A leucine on an exposed strand is the landmark of this site, offering a binder both a hydrophobic side chain and a backbone to pair with. It belongs to our target, a TauD/TfdA-like domain-containing protein from Actinomycetes. All structures and binding effects here are model predictions, and experiments might show something different.

Target sequence: MTGTDGRRRGEARPELKSLVDETGVVPRAAALGEAREVLARDGVVRIPGAGPDPEAMVVAAATLLGGRLRELFGIRPQGGTDSPVLGLHNDGAFLEADVHGRTVRLRDPDEDFLFMHCTSPAPSGGDSVLVDGYALAERIAAEHPSLHGFLTGCDVDFFGSRTNPPRGVPSTPLLRRMIEHTRGGRRAVRASDYALPVPREPYWDTHLAHIESYADVLATAFEAAPRFRLESGDLLILDNYRFLHGRDAFTGSRELHVLSVRTTEAF

Starting binder, a 73-residue minibinder: MKLYGAIKNGILYIYKDEDTYIKASGVTPNLAEKIIKAFESAGFDEIIVEEVPDDVSDSEALEIFKKKLKEEE

Predicted structure:
């Protein structure tokens, strides 16, 4: 798709395969009593057998993060029926924005931990993918320094393709860098299918080309990463500033629930 | 010592001190009890939670519990 309202989709590229090698991760399994250490070490942990109730995510957040917690956003359903692939992204709680008189729901990019509960896995497909964004960012810095300079140095309109009208007058831009540090030094590596250059950017085509190149890196990393499957009752906890996640297409019904969290170290 | 919390319109607040709190959205009273038990098991003090009427503002609720924290000194 090419035009003022969007950007082309990221495409896996054979020449990018070595760049993304070994950036995919399969989370280590641990019981809740051991999960804090695994989460601190690896940035991600899977807890099998947490039971059928998605409320286990909120209990796990209190247990694992404790006094670091600042805000827990409400549990939300995630899933569907017969769904296409979902490429690498950071998830987030929904913000509502007014775009020319209609409400649009957008993902908040600033929550630093994400909890998932698999209530019912899809009967076919739907395997999960995780990519270590820190490892990926370091590879991009070493091999594609111009792209890395863009990702660290230039704002993008994070919701651009969802909030910009066809006539090019932005209503609610959310300006973020794809790679950014909090005041306390936490590094966030982000991905957004909706990102466009900042409204009225004088170097629009150059910025868009960088956004599209990053999307190709992400698509290549998604293709190369190992898959893992969440089973009924599994929790997955991940550092949302570090890990990018996605999933394969699936058939049948898939029922997951998600809890987004801000700690005191988040934006 | 005792910590205080409030449930207001499906939001649980747990007040850590005069200036800081945890906010949890989408929380029923039953889920709030589970959250409180999880915090207490993780080493927090006893947490006493009160239901606050919906028409009390977030700022008003916070001031009520700041006063309670000072009274427990």
């Amino acid at each position: 798709m090419t035009g003022t309202d969007g950007r082309r989709r990221g495409e896996a590229r054979p020449e990018l395969k070595s760049l993304v090698d070994e950036t995919g991760v399969v989370p280590r399994a641990a019981a809740l009593g051991e999960a804090r250490e695994v989460l601190a070490r690896d940035g991600v942990v899977r807890i099998p057998g947490a039971g059928p109730d998605p409320e286990a995510m909120v209990v796990a957040a209190a247990t694992l993060l404790g006094g670091r917690l600042r805000e827990l956003f409400g549990i939300r359903p995630q899933g569907g029926t017969d769904s296409p692939v979902l490429g690498l992204h950071n998830d987030g709680a929904f913000l509502e924005a007014d775009v020319h008189g209609r409400t649009v729901r957008l993902r908040d990019p600033d929550e630093d931990f994400l909890f998932m509960h698999c209530t019912s896995p899809a009967p076919s497909g739907g395997d999960s993918v995780l990519v270590d964004g820190y490892a990926l960012a370091e590879r991009i810095a070493a091999e594609h320094p111009s792209l890395h300079g863009f990702l660290t140095g230039c704002d993008v309109d994070f919701f651009g393709s969802r909030t910009n009208p066809p006539r090019g007058v932005p209503s609610t831009p959310l300006l973020r860098r794809m790679i950014e540090h909090t005041r306390g030094g936490r590094r966030a590596v982000r991905a957004s299918d909706y990102a466009l250059p900042v409204p009225r950017e004088p170097y629009w085509d150059t910025h868009l080309a960088h956004i599209e190149s990053y999307a190709d890196v992400l698509a290549t990393a998604f293709e190369a990463a190992p898959r893992f499957r969440l089973e009924s009752g599994d929790l997955l906890i991940l550092d949302n500033y570090r890990f990018l996640h996605g999933r394969d297409a699936f058939t049948g019904s898939r029922e997951l629930h998600v809890l987004s969290v801000r700690t005191t170290e988040a934006f | 010592m005792k910590l205080y919390g409030a449930i207001k319109n499906g939001i649980l607040y747990i007040y850590k001190d005069e200036d800081t709190y945890i906010k949890a959205s989408g929380v029923t009273p039953n889920l709030a009890e589970k959250i409180i038990k999880a915090f207490e098991s993780a080493g927090f003090d006893e947490i006493i939670v009160e239901e606050v009427p919906d028409d009390v503002s977030d700022s008003e609720a916070l001031e009520i519990f700041k006063k309670k924290l000072k009274e427990e000194e």

That leucine is target L72. The binder's third strand lies alongside it, with K23 and S25 making backbone hydrogen bonds to target R70 and L72. Next door, the binder's first helix sets L31, I35 and F39 against a target helix bearing E55, V58 and A62. Binder K16 and F44 reach the adjoining target loop around G66 and G67.

## Mutant 1: A38L

Once A38L is adopted, the binder is predicted to bind far more loosely than the starting design. A38, on the binder's first helix, only grazes target V59, A62 and T63. With leucine there is no reliable pose, but a likely explanation is too little room between the helices.

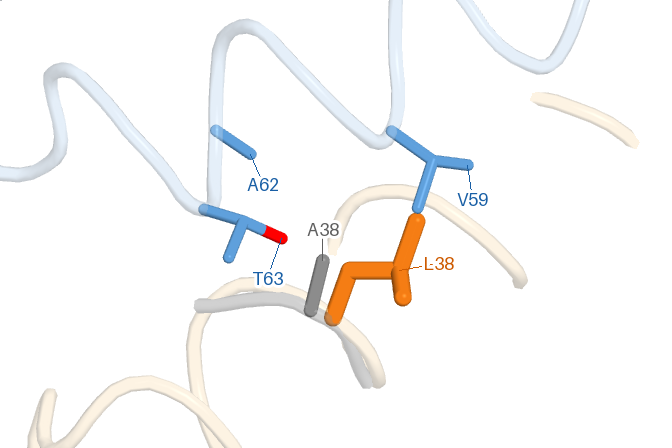
A38L is laid onto the earlier pose near target V59, A62 and T63, with the old side chain gray, the new one orange and target residues blue. Throughout, dashed lines are the polar contacts of just the one model drawn; a bond that most other predictions lack is treated as absent in the text.

## Mutant 2: I35N+F39Q

In the I35N+F39Q mutant, the binder's predicted hold is far weaker. Originally, binder I35 rests on target V58, and F39 on target A62, G66 and L69. The mutant has no dependable placement. Polar amides probably suit this nonpolar surface poorly, though we cannot divide the blame between the swaps.

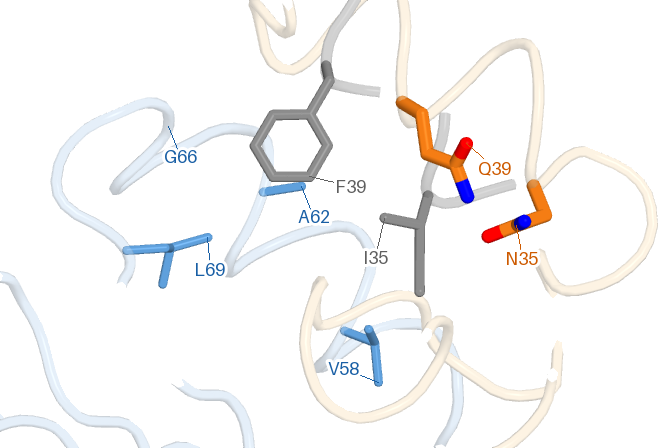
I35N+F39Q is overlaid on the earlier pose beside target V58, A62, G66 and L69.

## Mutant 3: I22Y

Predicted binding by I22Y falls far behind that of the starting design. I22 projects from the binder's pairing strand onto target L69. With tyrosine, the binder finds no convincing position, perhaps because the large ring cannot fit while the strands stay paired.

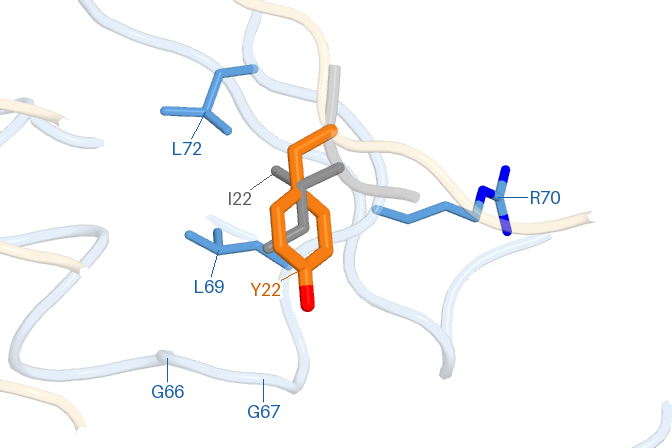
I22Y is shown with target G66, G67, L69, R70 and L72.

## Mutant 4: F39L

With F39L adopted, the binder is predicted to bind more tightly. Leucine keeps phenylalanine's contacts with target A62 and G66 but gives up target L69. The contacts alone do not explain the gain, although a smaller hydrophobic group may settle more easily here. F39L is carried forward as the best design so far.

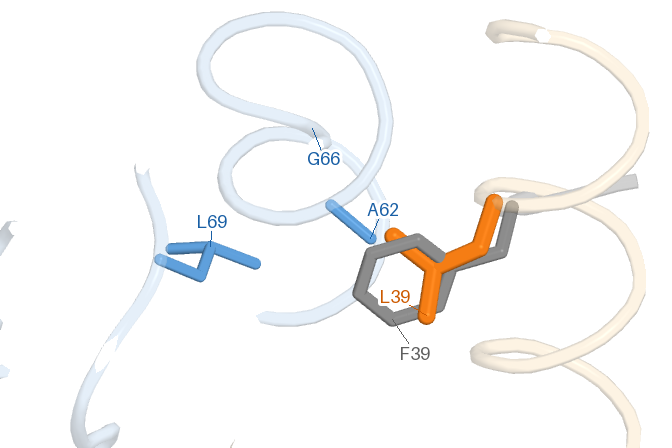
F39L is shown with target A62, G66 and L69.

## Mutant 5: S25R

In the S25R mutant, the modelled hold is essentially unchanged. Like serine, arginine pairs its backbone with target L72 and touches F73. It adds a salt bridge to target E71, but binder K23 loses its own bridge to that glutamate. The exchange plausibly cancels out, and S25 stays.

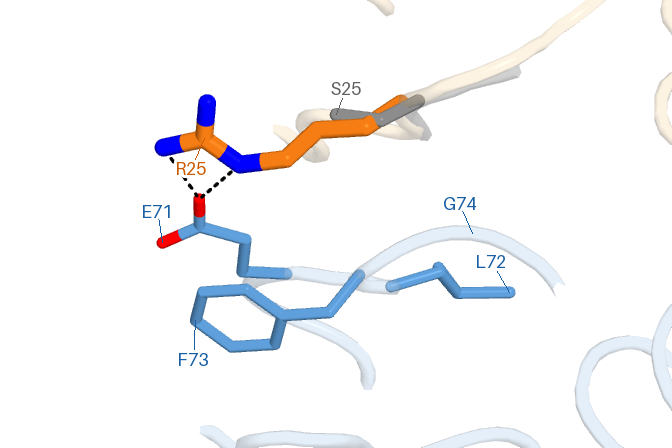
S25R is shown with target E71, L72, F73 and G74.

## Mutant 6: L31V

Computed binding by L31V resembles that of the best design so far. Both side chains lie against target E55 and V58 from the binder's first helix, so a shorter hydrophobic group appears sufficient. L31 is retained.

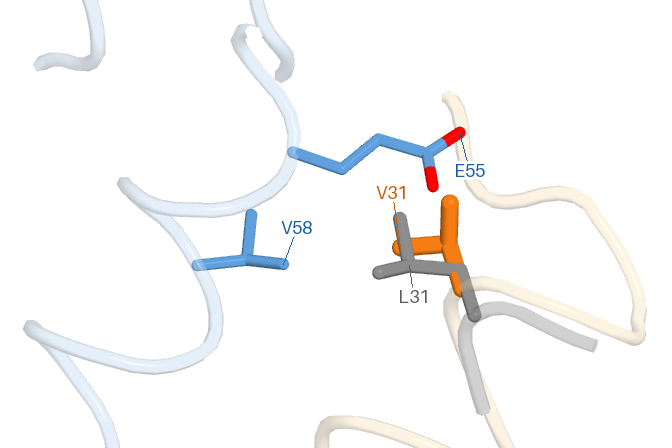
L31V is shown with target E55 and V58.

## Mutant 7: I22A

Once I22A is adopted, the binder is expected to bind much more loosely. Alanine touches target R70 instead of L69. Binder K16 loses its hydrogen bonds to the backbone of target G67 and L69, and binder K34 its salt bridge to target E55, while binder Y21 picks up G67. Taken with I22Y, this suggests that position 22 needs a medium-sized hydrophobic side chain to seat the strand.

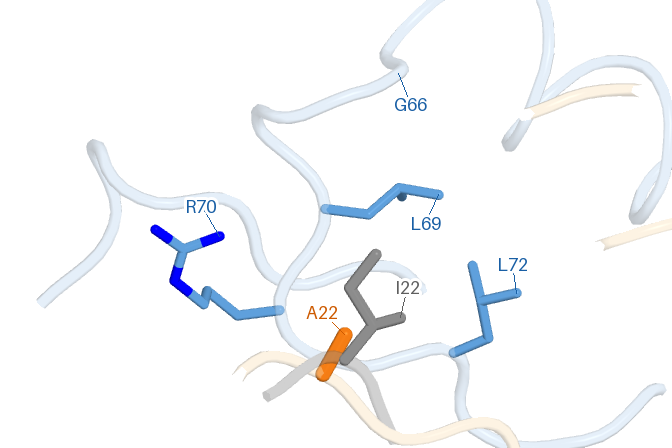
I22A is shown with target G66, L69, R70 and L72.

## Mutant 8: A38Q

In the A38Q mutant, the predicted hold is weaker. Binder A38 sits against target A62, whereas glutamine reaches V59 and hydrogen-bonds to T63. A new hydrogen bond need not be a net gain. Since leucine also fares poorly here, size is the likely problem, and alanine stays.

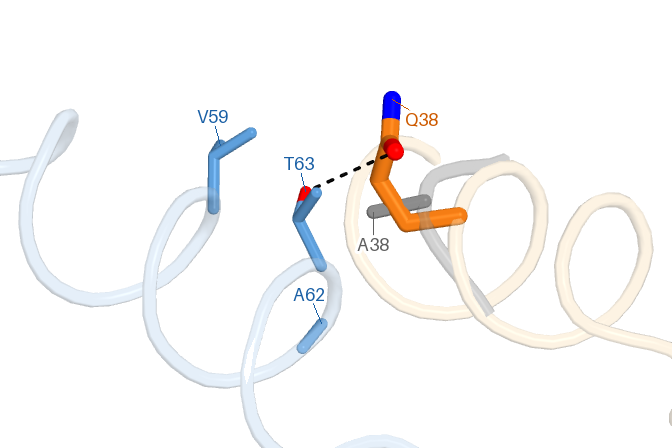
A38Q is shown with target V59, A62 and T63.

## Mutant 9: I35F

Predicted binding by I35F surpasses that of the best design so far. Isoleucine contacts only target V58, while phenylalanine spans V58, A62, L69 and L72. The ring probably fills the hydrophobic space between the target's helix and strand, outweighing binder K34's lost contacts with target E55 and V59. The best design so far is now I35F+F39L.

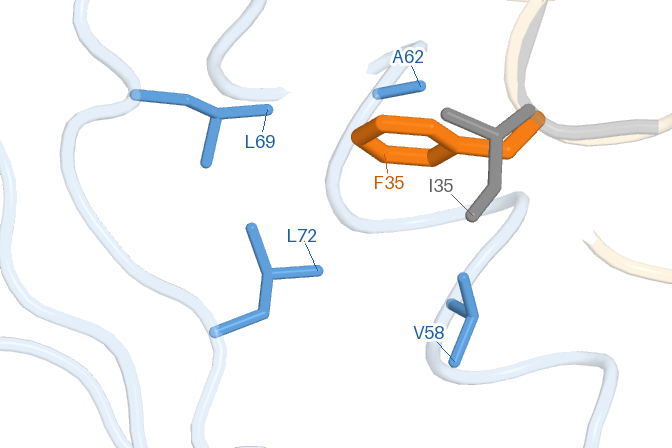
I35F is shown with target V58, A62, L69 and L72.

## Mutant 10: Y4F+L69V

With Y4F+L69V adopted, the binder is predicted to bind much as before. Y4 is on the binder's first strand, and the binder's own L69 is on its second helix. Neither position has lasting contact with the target before or after, and neither swap is kept.

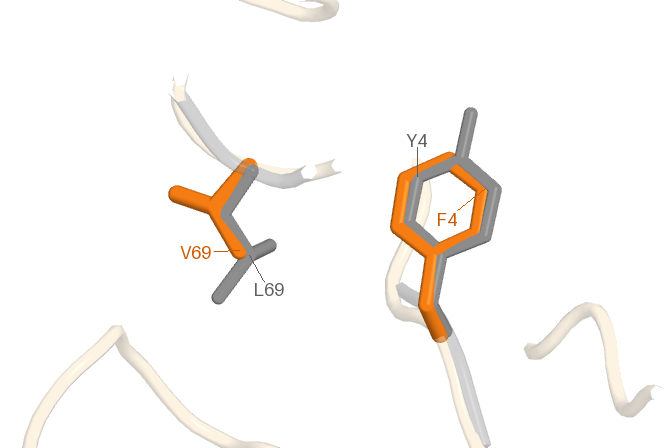
Y4F+L69V is shown with no target residue near enough to draw.

## Mutant 11: L39N+F44L

In the L39N+F44L mutant, the computed hold is far weaker. Asparagine only brushes target A62 and G66, where leucine packed closely. In the binder's loop, L44 keeps target G66 but loses G67. Glycines leave the backbone exposed, which may favor broad nonpolar cover. Either swap, or both, could be responsible.

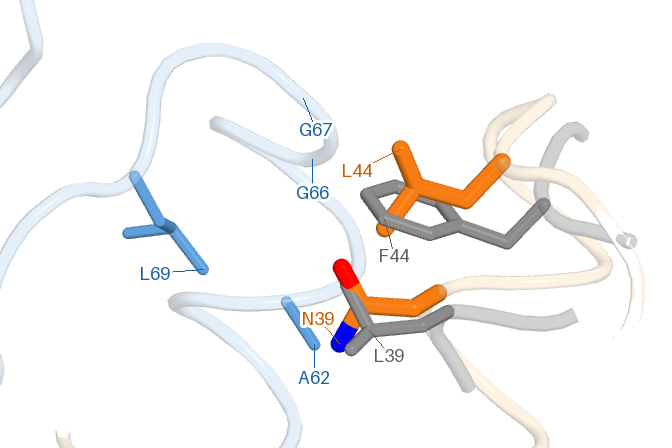
L39N+F44L is shown with target A62, G66, G67 and L69.

## Mutant 12: T28N

Modelled binding by T28N is similar to that of the best design so far. In this binder loop, threonine and asparagine both merely skim target E55. A small polar exchange at the rim seems to matter little, and T28 remains.

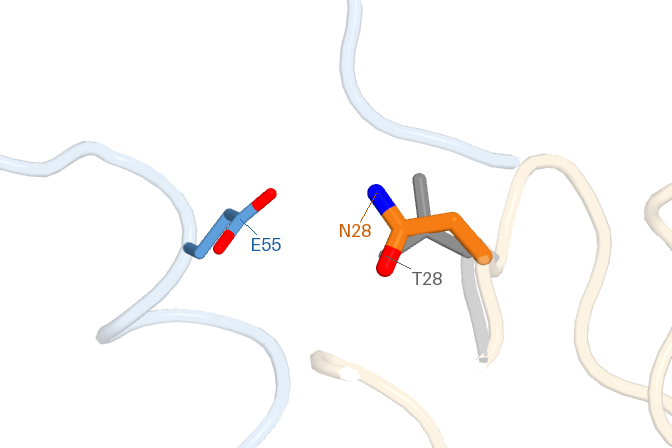
T28N is shown with target E55.

## Mutant 13: Y21L

Once Y21L is adopted, predicted binding stays about level. Y21, on the binder's pairing strand, hardly reaches target R70, and leucine only grazes target L69 and R70. Binder K16 loses its hydrogen bond to target G67, so that bond appears dispensable here. The swap is not kept.

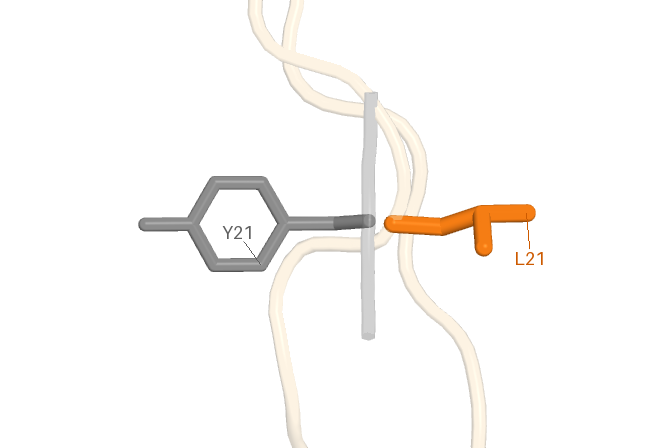
Y21L is shown with no target residue close enough to include.

## Mutant 14: A24L+A42I

In the A24L+A42I mutant, the predicted hold is about the same. On the binder's strand, L24 adds target V58 to alanine's contact with L72. On its first helix, I42 packs against target T63, where alanine only brushed R36 and A62. Binder K34 also gains salt bridges to target D53 and E55, and binder A38 meets target V59. These contacts do not explain the flat result, and both swaps are left behind.

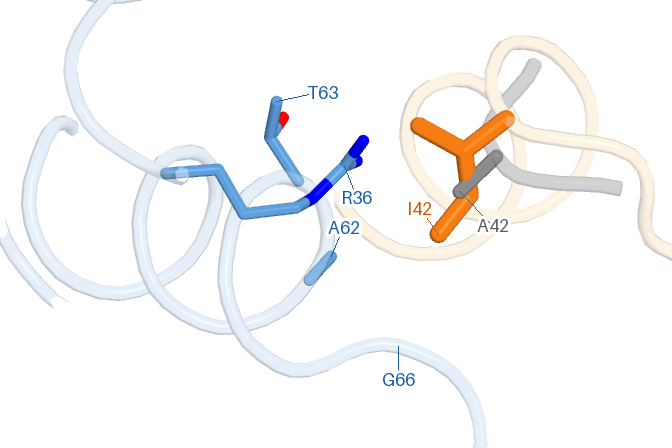
A42I is shown with target R36, A62, T63 and G66.

## Mutant 15: A42Q

Computed binding by A42Q roughly matches that of the best design so far. Glutamine extends beyond alanine's reach to hydrogen-bond with target R36 and lie against T63. The bond may only repay the cost of displacing water, so I35F+F39L remains our reference.

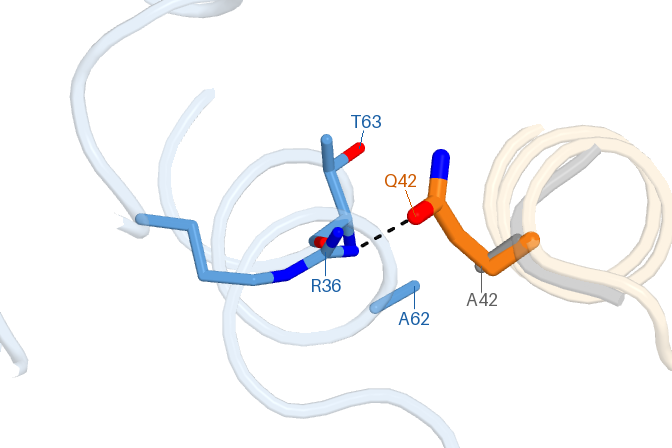
A42Q is shown with target R36, A62 and T63.

## Mutant 16: A42Q+D58I

With A42Q+D58I adopted, the binder is predicted to bind more tightly. Q42 again engages target R36 and T63. Position 58, on the binder's second helix, has no sustained target contact as aspartate or isoleucine. Since A42Q alone changes little, the gain points to D58I or to the combination. An effect on the binder's fold or charge is possible, but the contacts do not settle it. Both swaps are kept.

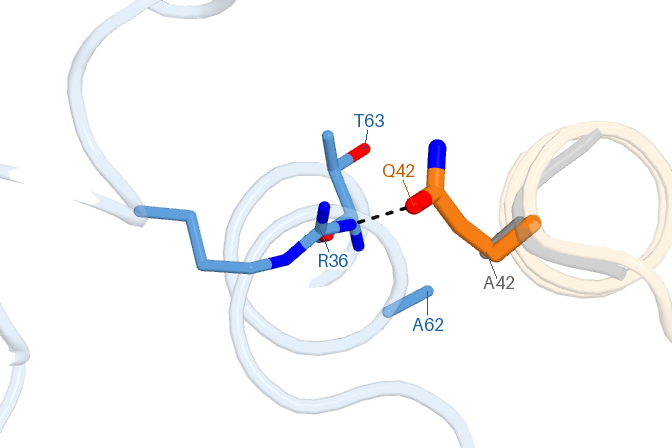
A42Q is shown in the double mutant with target R36, A62 and T63.

## What this target wants

The best design overall is I35F+F39L+A42Q+D58I, with a confidently modelled interface and far stronger predicted binding than the start.

Final binder: MKLYGAIKNGILYIYKDEDTYIKASGVTPNLAEKFIKALESQGFDEIIVEEVPDDVSISEALEIFKKKLKEEE

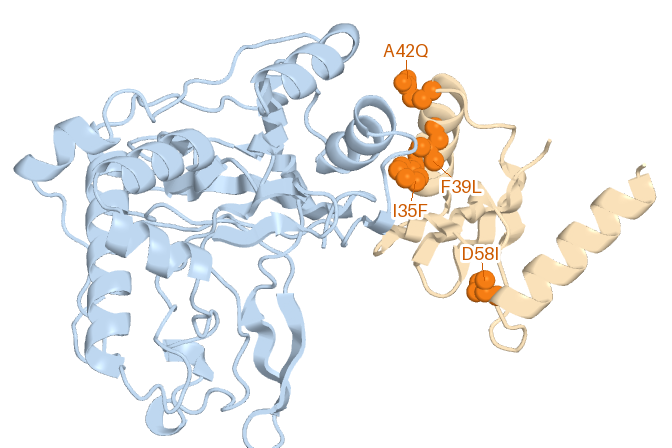
The final complex shows the target in pale blue and the binder in pale orange, with side chains that differ from the start as orange spheres.

The predictions favor a binder strand that pairs with target R70 and L72 through the backbone of positions 23 and 25, with hydrophobic packing beside it. They prefer isoleucine at binder position 22 against target L69, phenylalanine at 35 between target V58, A62, L69 and L72, and leucine at 39 over target A62 and G66. Binder F44 covers the target's glycine loop, though its contribution is not isolated.

Binder positions 21, 25, 28 and 31 tolerate the swaps tried. Glutamine at 42 suits target R36 and T63, but its predicted benefit appears only alongside D58I. The predictions argue against enlarging binder A38 or making position 22 much larger or smaller and, less certainly, against polar side chains at 35 and 39.